The starting design is a 125-residue nanobody that sits against the strands and loops of its target, a DUF5666 domain-containing protein from Candidatus Kaiserbacteria. All structures and binding outcomes here are computed predictions, not measurements.

Target sequence: MREIHIANNGLMLLRGATVVSNSFGVIRVSMKWGFADFTWQIHTAPGTKFFTSKGEKETVEDIAAGDTVTVTGMLTGNGEEPTIVAEFVSEK

Starting nanobody: DVQLVESGGGLVNPGGSLRLSCAASGRTFSTADYGWFRQAPGKEREFVVAIWSDGKTYDAVSLEGRFTISRDNAKNTVYLQINSLRPEDTAVYYCASRRRGSSGRGGSDGGVDYWGQGTLVTVSS

Predicted complex (target, then binder):
Amino acid sequence: MREIHIANNGLMLLRGATVVSNSFGVIRVSMKWGFADFTWQIHTAPGTKFFTSKGEKETVEDIAAGDTVTVTGMLTGNGEEPTIVAEFVSEK
Amino acid sequence: DVQLVESGGGLVNPGGSLRLSCAASGRTFSTADYGWFRQAPGKEREFVVAIWSDGKTYDAVSLEGRFTISRDNAKNTVYLQINSLRPEDTAVYYCASRRRGSSGRGGSDGGVDYWGQGTLVTVSS
């Protein structure tokens, strides 16, 4: 199931996105929505928490291209590719 | 293997501009992601800006858009344009690469497969 939610304060939930790459501390994810592909740049930080599909803790090193993830964090910037400063990244 | 060689560092006045180059050799340039990192004396190496294989870019929010990355696939070269230089920009600047489809996950080194040797930028105070 795919879901995009943005609260008034910029808090964002992005569910069902596909990981494109994981380079330089930035996870790029994509989601098809209708006929368009949307890409987000997920900024990870030491405080970002990562979880497996079973809810077990993991790390940024465990996220690979092709994985399906849910991201929770703050939407920042207004560039061509929006950025989420991630609080949580969960597989599936 | 990939070799990355930076050039263009030097001494500049505050408010000036500088363009760094990173020549990449070895395997396929066009399918890799590239980035610039910097390390000031006594500080940890920090991310500055990246350019993805599809040409999209990402820059550190705190840099206020003063840093622009570009790539020239025909010349296998990545560039970093630094504008409005400040004394706090003084650092060794490193080119970094990440191969698409790397078997390693997002790695503890900030997802970097190869590093250049670095080029020193000094902004006079």

Numbering is sequential along each chain, not by an antibody scheme, and residues are the binder's unless assigned to the target.

The nanobody surrounds a loop residue, target Phe24, with framework Phe37 and Phe47 and all three binding loops: Asp33 in CDR1, Ala50 and Trp52 in CDR2, and Arg98 and Val112 in CDR3. Asp54, Lys56 and Arg105 form salt bridges with target Arg28, Glu81 and Asp62, respectively. Each trial mutates the best design so far, called the template.

## Trial 1: positions 96 and 105

Do Ala96→Gly and Arg105→Thr, both in CDR3, improve, impair or maintain binding?

Prediction: They likely impair it. In the template, Ala96 grazes target Phe24 and Arg105 pairs with target Asp62. Threonine is short and uncharged, so losing that salt bridge is a plausible cost, but the variant cannot be placed reliably enough to check.

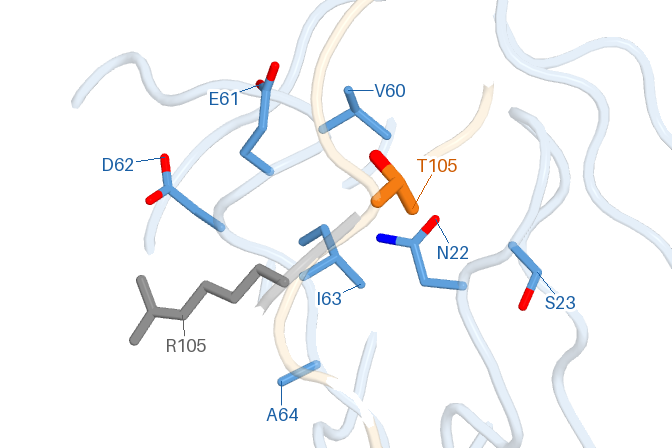
Arg105→Thr is overlaid on the template's pose near target Glu61 and Asp62, with the old side chain gray, the new one orange and the target's residues blue. Each close-up shows one of several predicted models, with close polar atoms joined by dashes; some don't hold up in repeat predictions, and the text doesn't count them.

## Trial 2: positions 96, 107 and 110

Do the CDR3 mutations Ala96→Val, Gly107→Phe and Gly110→His improve complementarity with the target?

Prediction: No, binding worsens greatly. The Gly110 backbone hydrogen-bonds to target Phe24 and Gly25, while Ala96 and Gly107 lightly touch target Phe24 and Glu61, respectively. Three larger side chains together may reshape the loop, though no dependable pose emerges to show it.

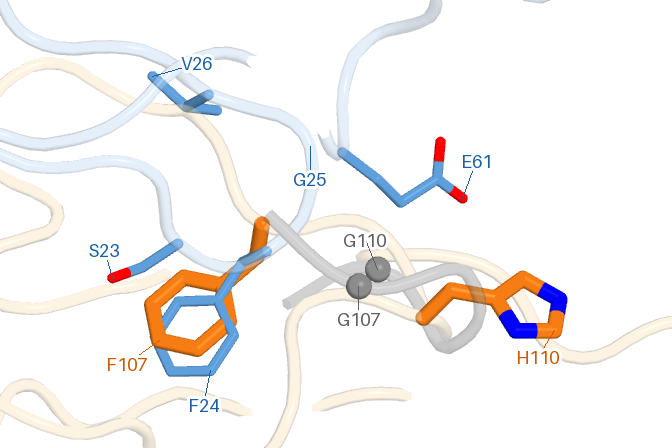
Gly110→His and Gly107→Phe are overlaid on the template's pose, with target Phe24, Gly25 and Glu61.

## Trial 3: positions 107 and 111

With Gly107→Arg and Gly111→Pro in CDR3, does the nanobody hold on as well as before?

Prediction: No, it holds on less well. Gly107 brushes target Glu61, and Gly111 skims target Asn22, Ser23 and Phe24. Arginine could in principle pair with the glutamate, but proline may restrict the backbone beside the target loop. The new contacts are uncertain.

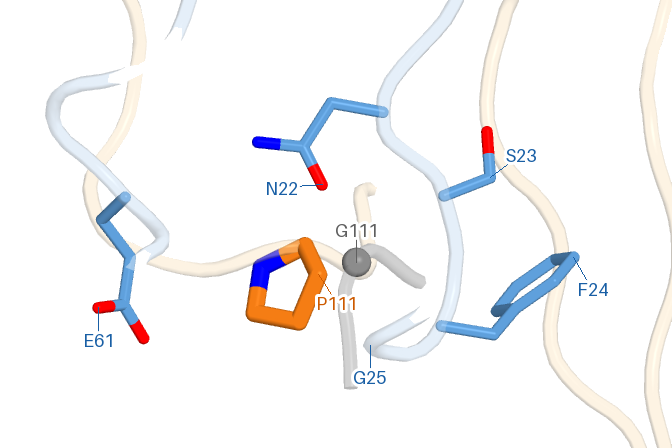
Gly111→Pro is shown with target Asn22, Ser23 and Phe24.

## Trial 4: positions 50, 96 and 108

Would you expect Ala50→Ile in CDR2, with Ala96→Phe and Ser108→Val in CDR3, to improve, impair or maintain binding?

Prediction: They likely impair it severely. Ala50 rests against target Phe24 and Ala96 just reaches it, while Ser108 has no steady partner. The variant finds no convincing placement, perhaps because enlarging both alanines fills the space the target's ring needs.

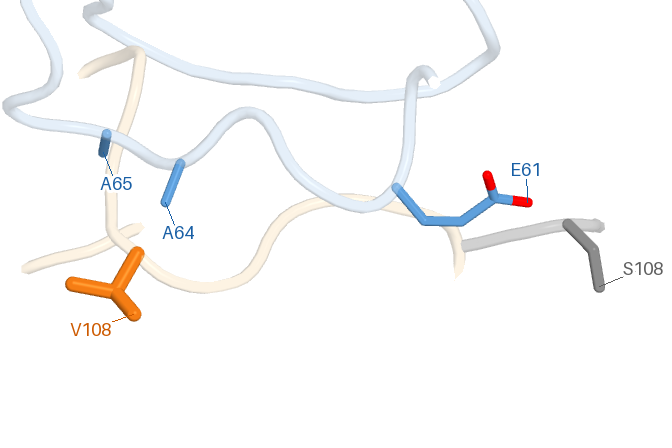
Ser108→Val is overlaid on the template's pose, with target Glu61, Ala64 and Ala65.

## Trial 5: positions 56, 97 and 107

Do Lys56→Arg in CDR2 and Ser97→Tyr and Gly107→Pro in CDR3 make a better fit?

Prediction: No, binding worsens. Lys56 forms a salt bridge with target Glu81, while Ser97 and Gly107 graze target Phe24 and Glu61. Arginine keeps the charge, so its different shape, tyrosine's bulk or proline's rigidity may be responsible. No trustworthy pose helps decide.

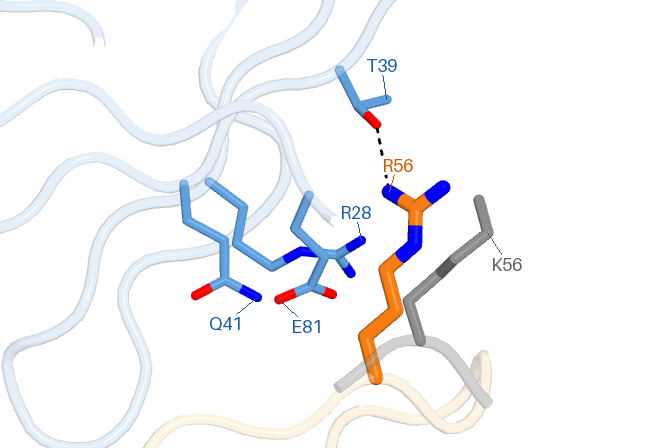
Lys56→Arg is shown with target Arg28 and Glu81.

## Trial 6: positions 52, 98 and 111

Does the nanobody keep its grip with Trp52→Leu in CDR2 and Arg98→Ser and Gly111→Phe in CDR3?

Prediction: No, it holds on far less well. Trp52 lies against target Phe24, Val26 and Arg28 and hydrogen-bonds to target Gln41. Arg98 covers target Ser23 and Phe24 and bonds to the backbone of target Asn22, a stretch Gly111 also skims. The new arrangement is unresolved, but shrinking two well-connected side chains probably sacrifices considerable packing.

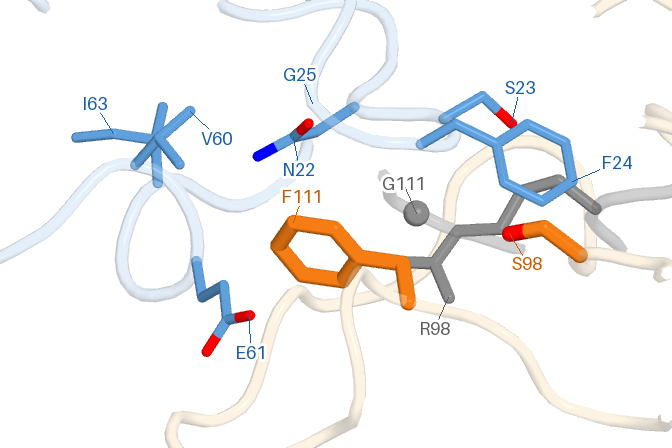
Gly111→Phe and Arg98→Ser are shown with target Asn22, Ser23 and Phe24.

## Trial 7: positions 58 and 104

Do Tyr58→Gly in CDR2 and Gly104→Pro in CDR3 improve, impair or maintain binding?

Prediction: They likely improve it. Tyr58 lies across target Val26, Gln41, His43 and Thr83, hydrogen-bonding to the histidine, whereas Gly58 only brushes target Gln41. In exchange, Phe47 now reaches target Val26, and Pro104 meets target Ala64 where glycine had no steady contact.

Removing the ring may let the nanobody settle more snugly, although proline could also contribute. Both mutations enter the template.

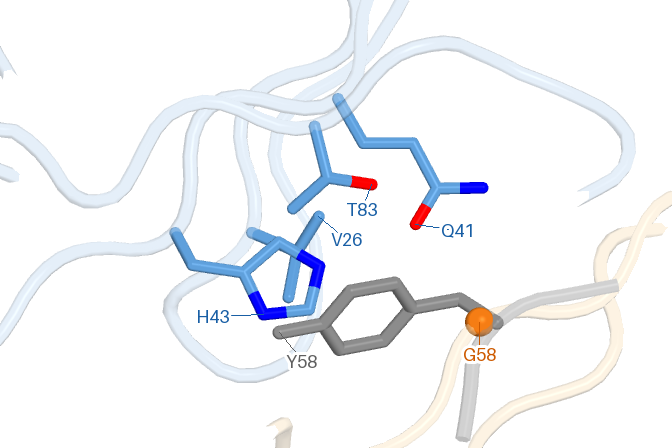
Tyr58→Gly is shown with target Val26, Gln41, His43 and Thr83.

## Trial 8: positions 35 and 98

Do Gly35→Arg in CDR1 and Arg98→Ile in CDR3 improve complementarity?

Prediction: No, binding worsens sharply. Gly35 just touches target Phe24, and Arg98 lies against the same target loop in the starting design. A long, charged side chain at 35 may crowd the ring, while isoleucine lacks arginine's reach. Both ideas remain inferences, as the variant has no clear placement.

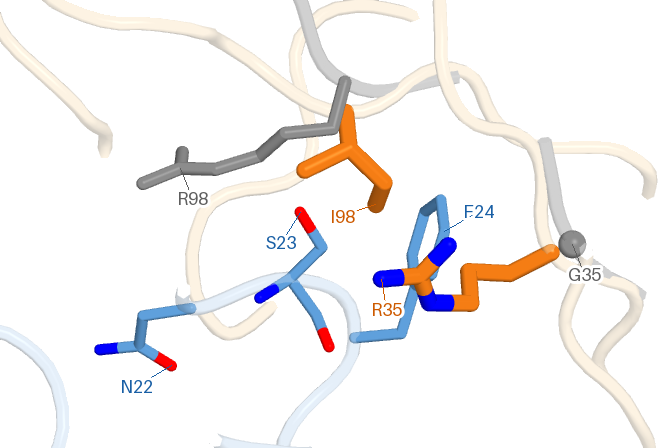
Arg98→Ile and Gly35→Arg are overlaid on the template's pose, with target Asn22, Ser23 and Phe24.

## Trial 9: positions 35, 57 and 58

With Gly35→Leu in CDR1 and Thr57→Ser and Gly58→Pro in CDR2, does the nanobody hold on as well?

Prediction: No, its hold is much weaker. The Thr57 backbone hydrogen-bonds to target Gln41 and Glu80, while Gly35 and Gly58 graze target Phe24 and Gln41. The new contacts are unknown. Serine could keep those backbone bonds, but proline may distort the segment and leucine may obstruct the target's ring.

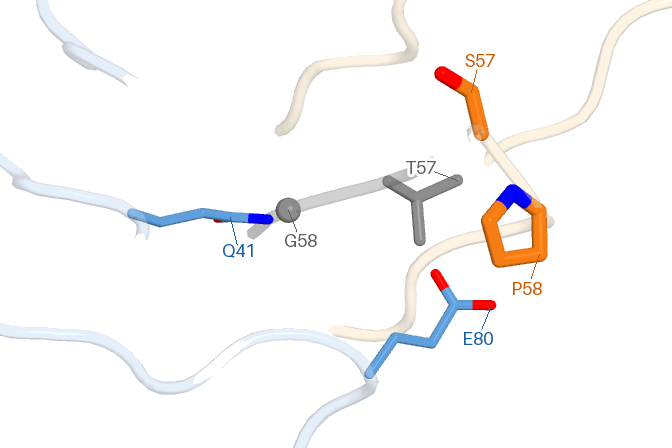
Thr57→Ser and Gly58→Pro are overlaid on the template's pose, with target Gln41 and Glu80.

## Trial 10: positions 104 and 107

Can you estimate whether Pro104→Met and Gly107→Asp in CDR3 improve, impair or maintain binding?

Prediction: They likely maintain it. Position 104 trades target Ala64 for target Asn22 and Glu61, while Arg105 takes over the alanine contact. Asp107 loses glycine's faint touch on target Glu61. These exchanges seem to balance, and the template stays unchanged.

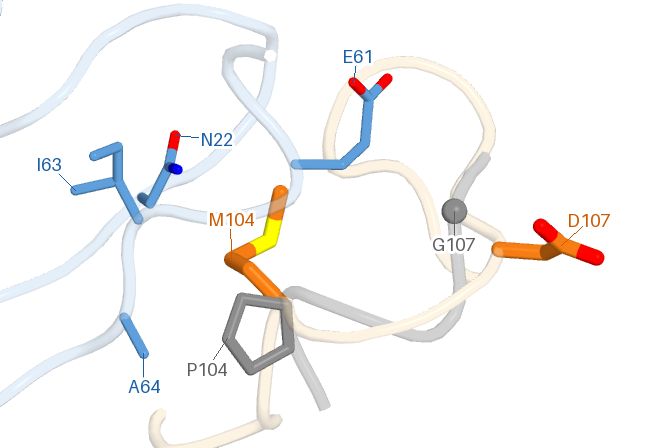
Pro104→Met and Gly107→Asp are shown with target Asn22, Glu61 and Ala64.

## Trial 11: positions 54 and 56

Do Asp54→Ser and Lys56→Pro make CDR2 a better match for the target?

Prediction: No, binding becomes far worse. Asp54 forms a salt bridge with target Arg28, and Lys56 lies along target Arg28 and Glu81. Serine lacks the charge and proline the length, so both interactions probably suffer, though the variant's position is uncertain.

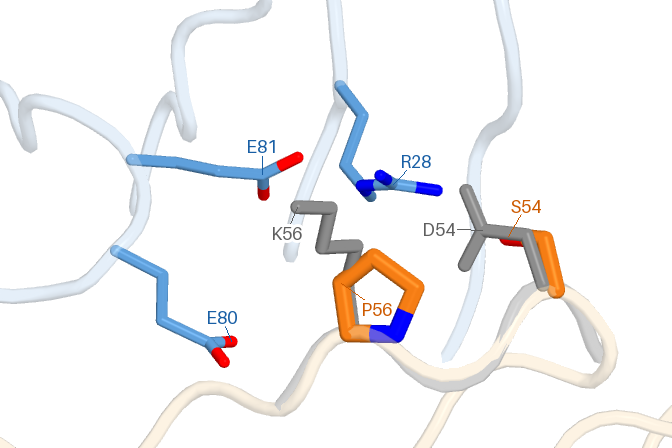
Lys56→Pro and Asp54→Ser are overlaid on the template's pose, with target Arg28 and Glu81.

## Trial 12: positions 97, 104 and 110

With Ser97→Val, Pro104→Gly and Gly110→Lys in CDR3, does the nanobody hold on as well as before?

Prediction: Yes, and even better. Val97 grazes target Phe24 just as serine does. Gly104 swaps proline's packing for light contact with target Glu61, Ile63 and Ala64. Lys110 keeps the backbone hydrogen bond to target Phe24 but loses the one to target Gly25.

These contacts do not explain the gain. All three mutations enter the template.

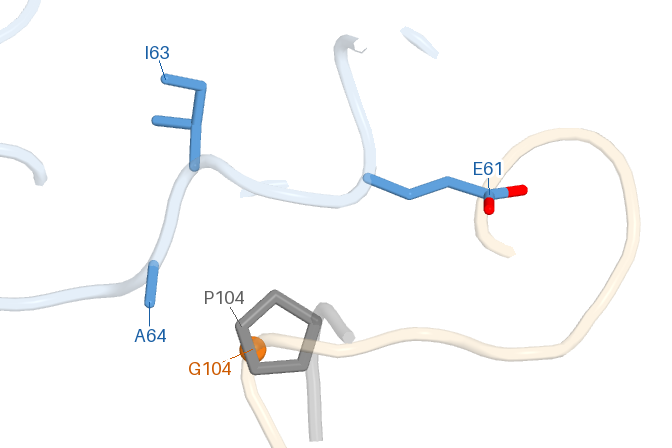
Pro104→Gly is shown with target Glu61, Ile63 and Ala64.

## Trial 13: positions 52, 56 and 100

Do Trp52→Met and Lys56→Pro in CDR2, with Arg100→Glu in CDR3, improve, impair or maintain binding?

Prediction: They likely impair it greatly. Trp52 covers target Val26, Arg28 and Gln41, and Lys56 rests on target Arg28 and Glu81, while Arg100 has no steady partner. No reliable pose results. Methionine may be a poor substitute for the broad ring, and proline at 56 again accompanies a large loss.

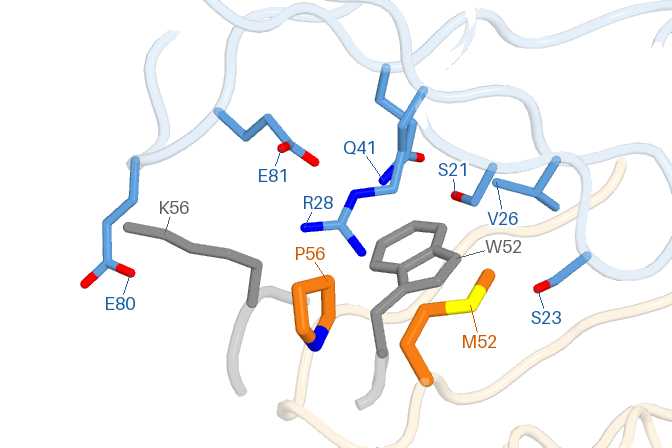
Trp52→Met and Lys56→Pro are shown with target Val26, Arg28, Gln41 and Glu81.

## Trial 14: positions 98 and 104

Do Arg98→Pro and Gly104→Asn in CDR3 improve the fit at the interface?

Prediction: No, binding worsens. Pro98 retains contact with target Ser23 and Phe24. Asn104 replaces glycine's faint contacts with hydrogen bonds to target Asn22, and Trp52 gains contacts with target Ser21 and Ser23. However, target Phe24 loses its packing with Asp33 and its backbone bond with Lys110, and framework Val61 leaves target Thr76. The losses apparently outweigh the new bonds.

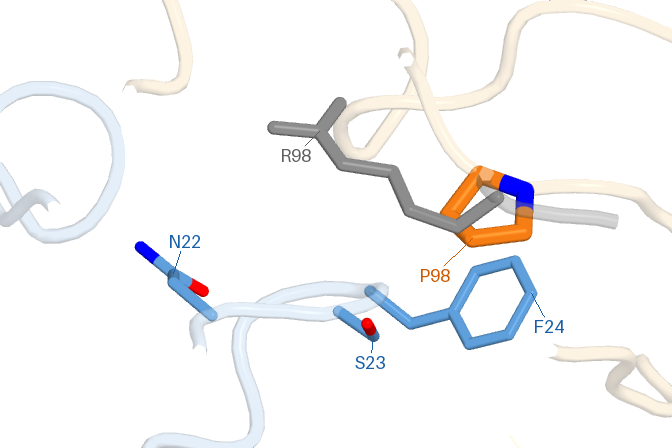
Arg98→Pro is shown with target Asn22, Ser23 and Phe24.

## Trial 15: positions 54, 104 and 108

Does the nanobody keep its grip with Asp54→Tyr in CDR2 and Gly104→Phe and Ser108→Gln in CDR3?

Prediction: No, it holds on far less well. Tyr54 merely brushes target Arg28, where aspartate makes a salt bridge. Phe104 loses glycine's light contacts, Gln108 grazes target Glu61 as serine does, and Val61 leaves target Thr76. Although Asp54 sits near the like charge of target Glu81, its salt bridge seems worth that cost.

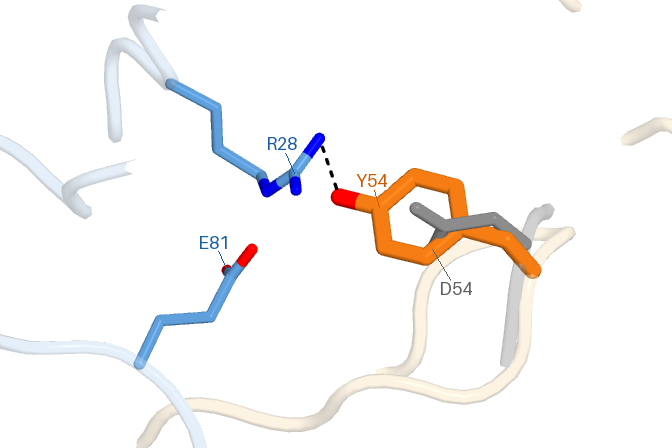
Asp54→Tyr is shown with target Arg28 and Glu81.

## Trial 16: positions 57, 104 and 111

Would you expect Thr57→Ser in CDR2, with Gly104→Asp and Gly111→Asn in CDR3, to improve, impair or maintain binding?

Prediction: They likely maintain it. Ser57 keeps the backbone bond to target Gln41 and adds bonds to target Glu80. Asn111 trades glycine's backbone bond with target Phe24 for bonds to target Asn22 and packing on target Glu61. Lys110 gains contacts with target Phe24 and Glu61, but Asp104 finds no steady partner and Val61 leaves target Thr76.

New polar contacts may only repay the cost of displacing water. The template stays unchanged.

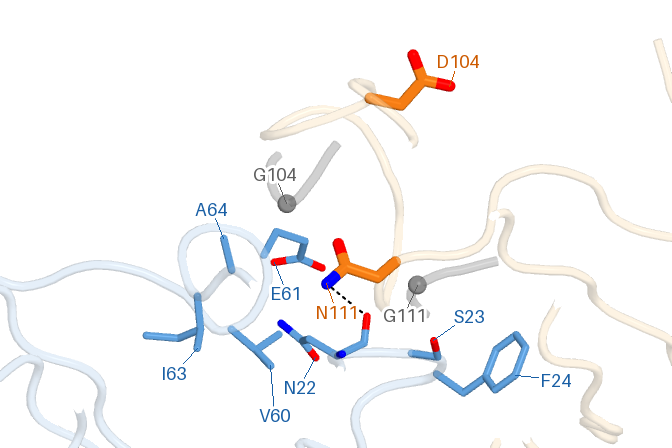
Gly111→Asn and Gly104→Asp are shown with target Asn22, Phe24 and Glu61.

## Trial 17: positions 54, 58 and 108

Do Asp54→Trp and Gly58→Ala in CDR2, with Ser108→Thr in CDR3, improve complementarity?

Prediction: No, binding worsens greatly. Gly58 and Ser108 only skim target Gln41 and Glu61, whereas Asp54 pairs with target Arg28. The variant cannot be placed with confidence, but losing that charge pair is a plausible cause, consistent with trials 11 and 15.

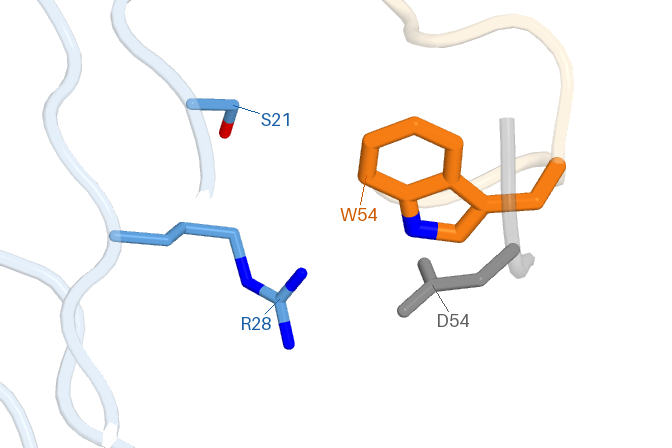
Asp54→Trp is shown with target Ser21 and Arg28.

## Trial 18: positions 57, 58 and 97

With Thr57→Ile and Gly58→Tyr in CDR2 and Val97→Ile in CDR3, does the nanobody hold on as well?

Prediction: No, its hold is much weaker. Tyr58 regains target Val26, Gln41 and His43, and Ile97 grazes target Phe24 as valine does. But Ile57 loses the backbone bond to target Gln41, while Phe47, Trp52 and Val61 lose target Val26, Gln41 and Thr76, respectively. Tyrosine may make its contacts at its neighbours' expense, though isoleucine at 57 could share the blame.

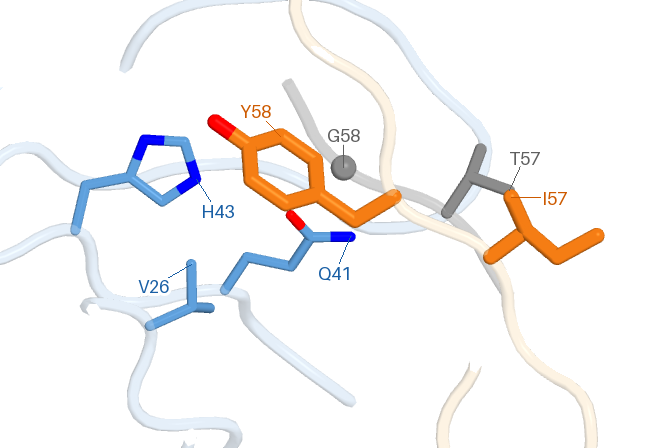
Gly58→Tyr and Thr57→Ile are shown with target Val26, Gln41 and His43.

## What this target wants

The best design is the template from trial 12, which differs from the start by Tyr58→Gly, Ser97→Val and Gly110→Lys. Its predicted binding is far better than the starting design's, with moderate confidence in the modelled interface.

Final nanobody: DVQLVESGGGLVNPGGSLRLSCAASGRTFSTADYGWFRQAPGKEREFVVAIWSDGKTGDAVSLEGRFTISRDNAKNTVYLQINSLRPEDTAVYYCAVRRRGSSGRGGSDKGVDYWGQGTLVTVSS

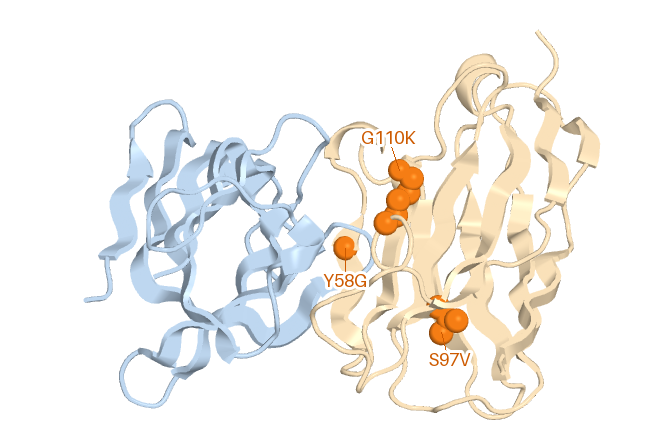
The whole final complex shows the target in pale blue and the binder in pale orange, with side chains that differ from the start as orange spheres.

No mutation is tested alone, so the preferences at each position are inferences. The predictions favor a pocket around target Phe24, lined by aromatic Phe37 and Phe47, nonpolar Ala50 and Val112, and the long side chain of Arg98, with Asp33 also hydrogen-bonding to target Ser23. Positions 110 and 111 bond to the target's loop through their backbones and need not both be glycine.

Against the target's strands, the predictions favor a broad aromatic ring at 52, a negative charge at 54 facing target Arg28, lysine at 56, a small hydroxyl side chain at 57 with its backbone bonded to target Gln41, and glycine at 58. In CDR3, position 104 appears more forgiving. The changes to avoid are added bulk at 35, 50, 58 or 96, proline at 56, smaller replacements for Trp52 or Arg98, and loss of the Asp54 salt bridge.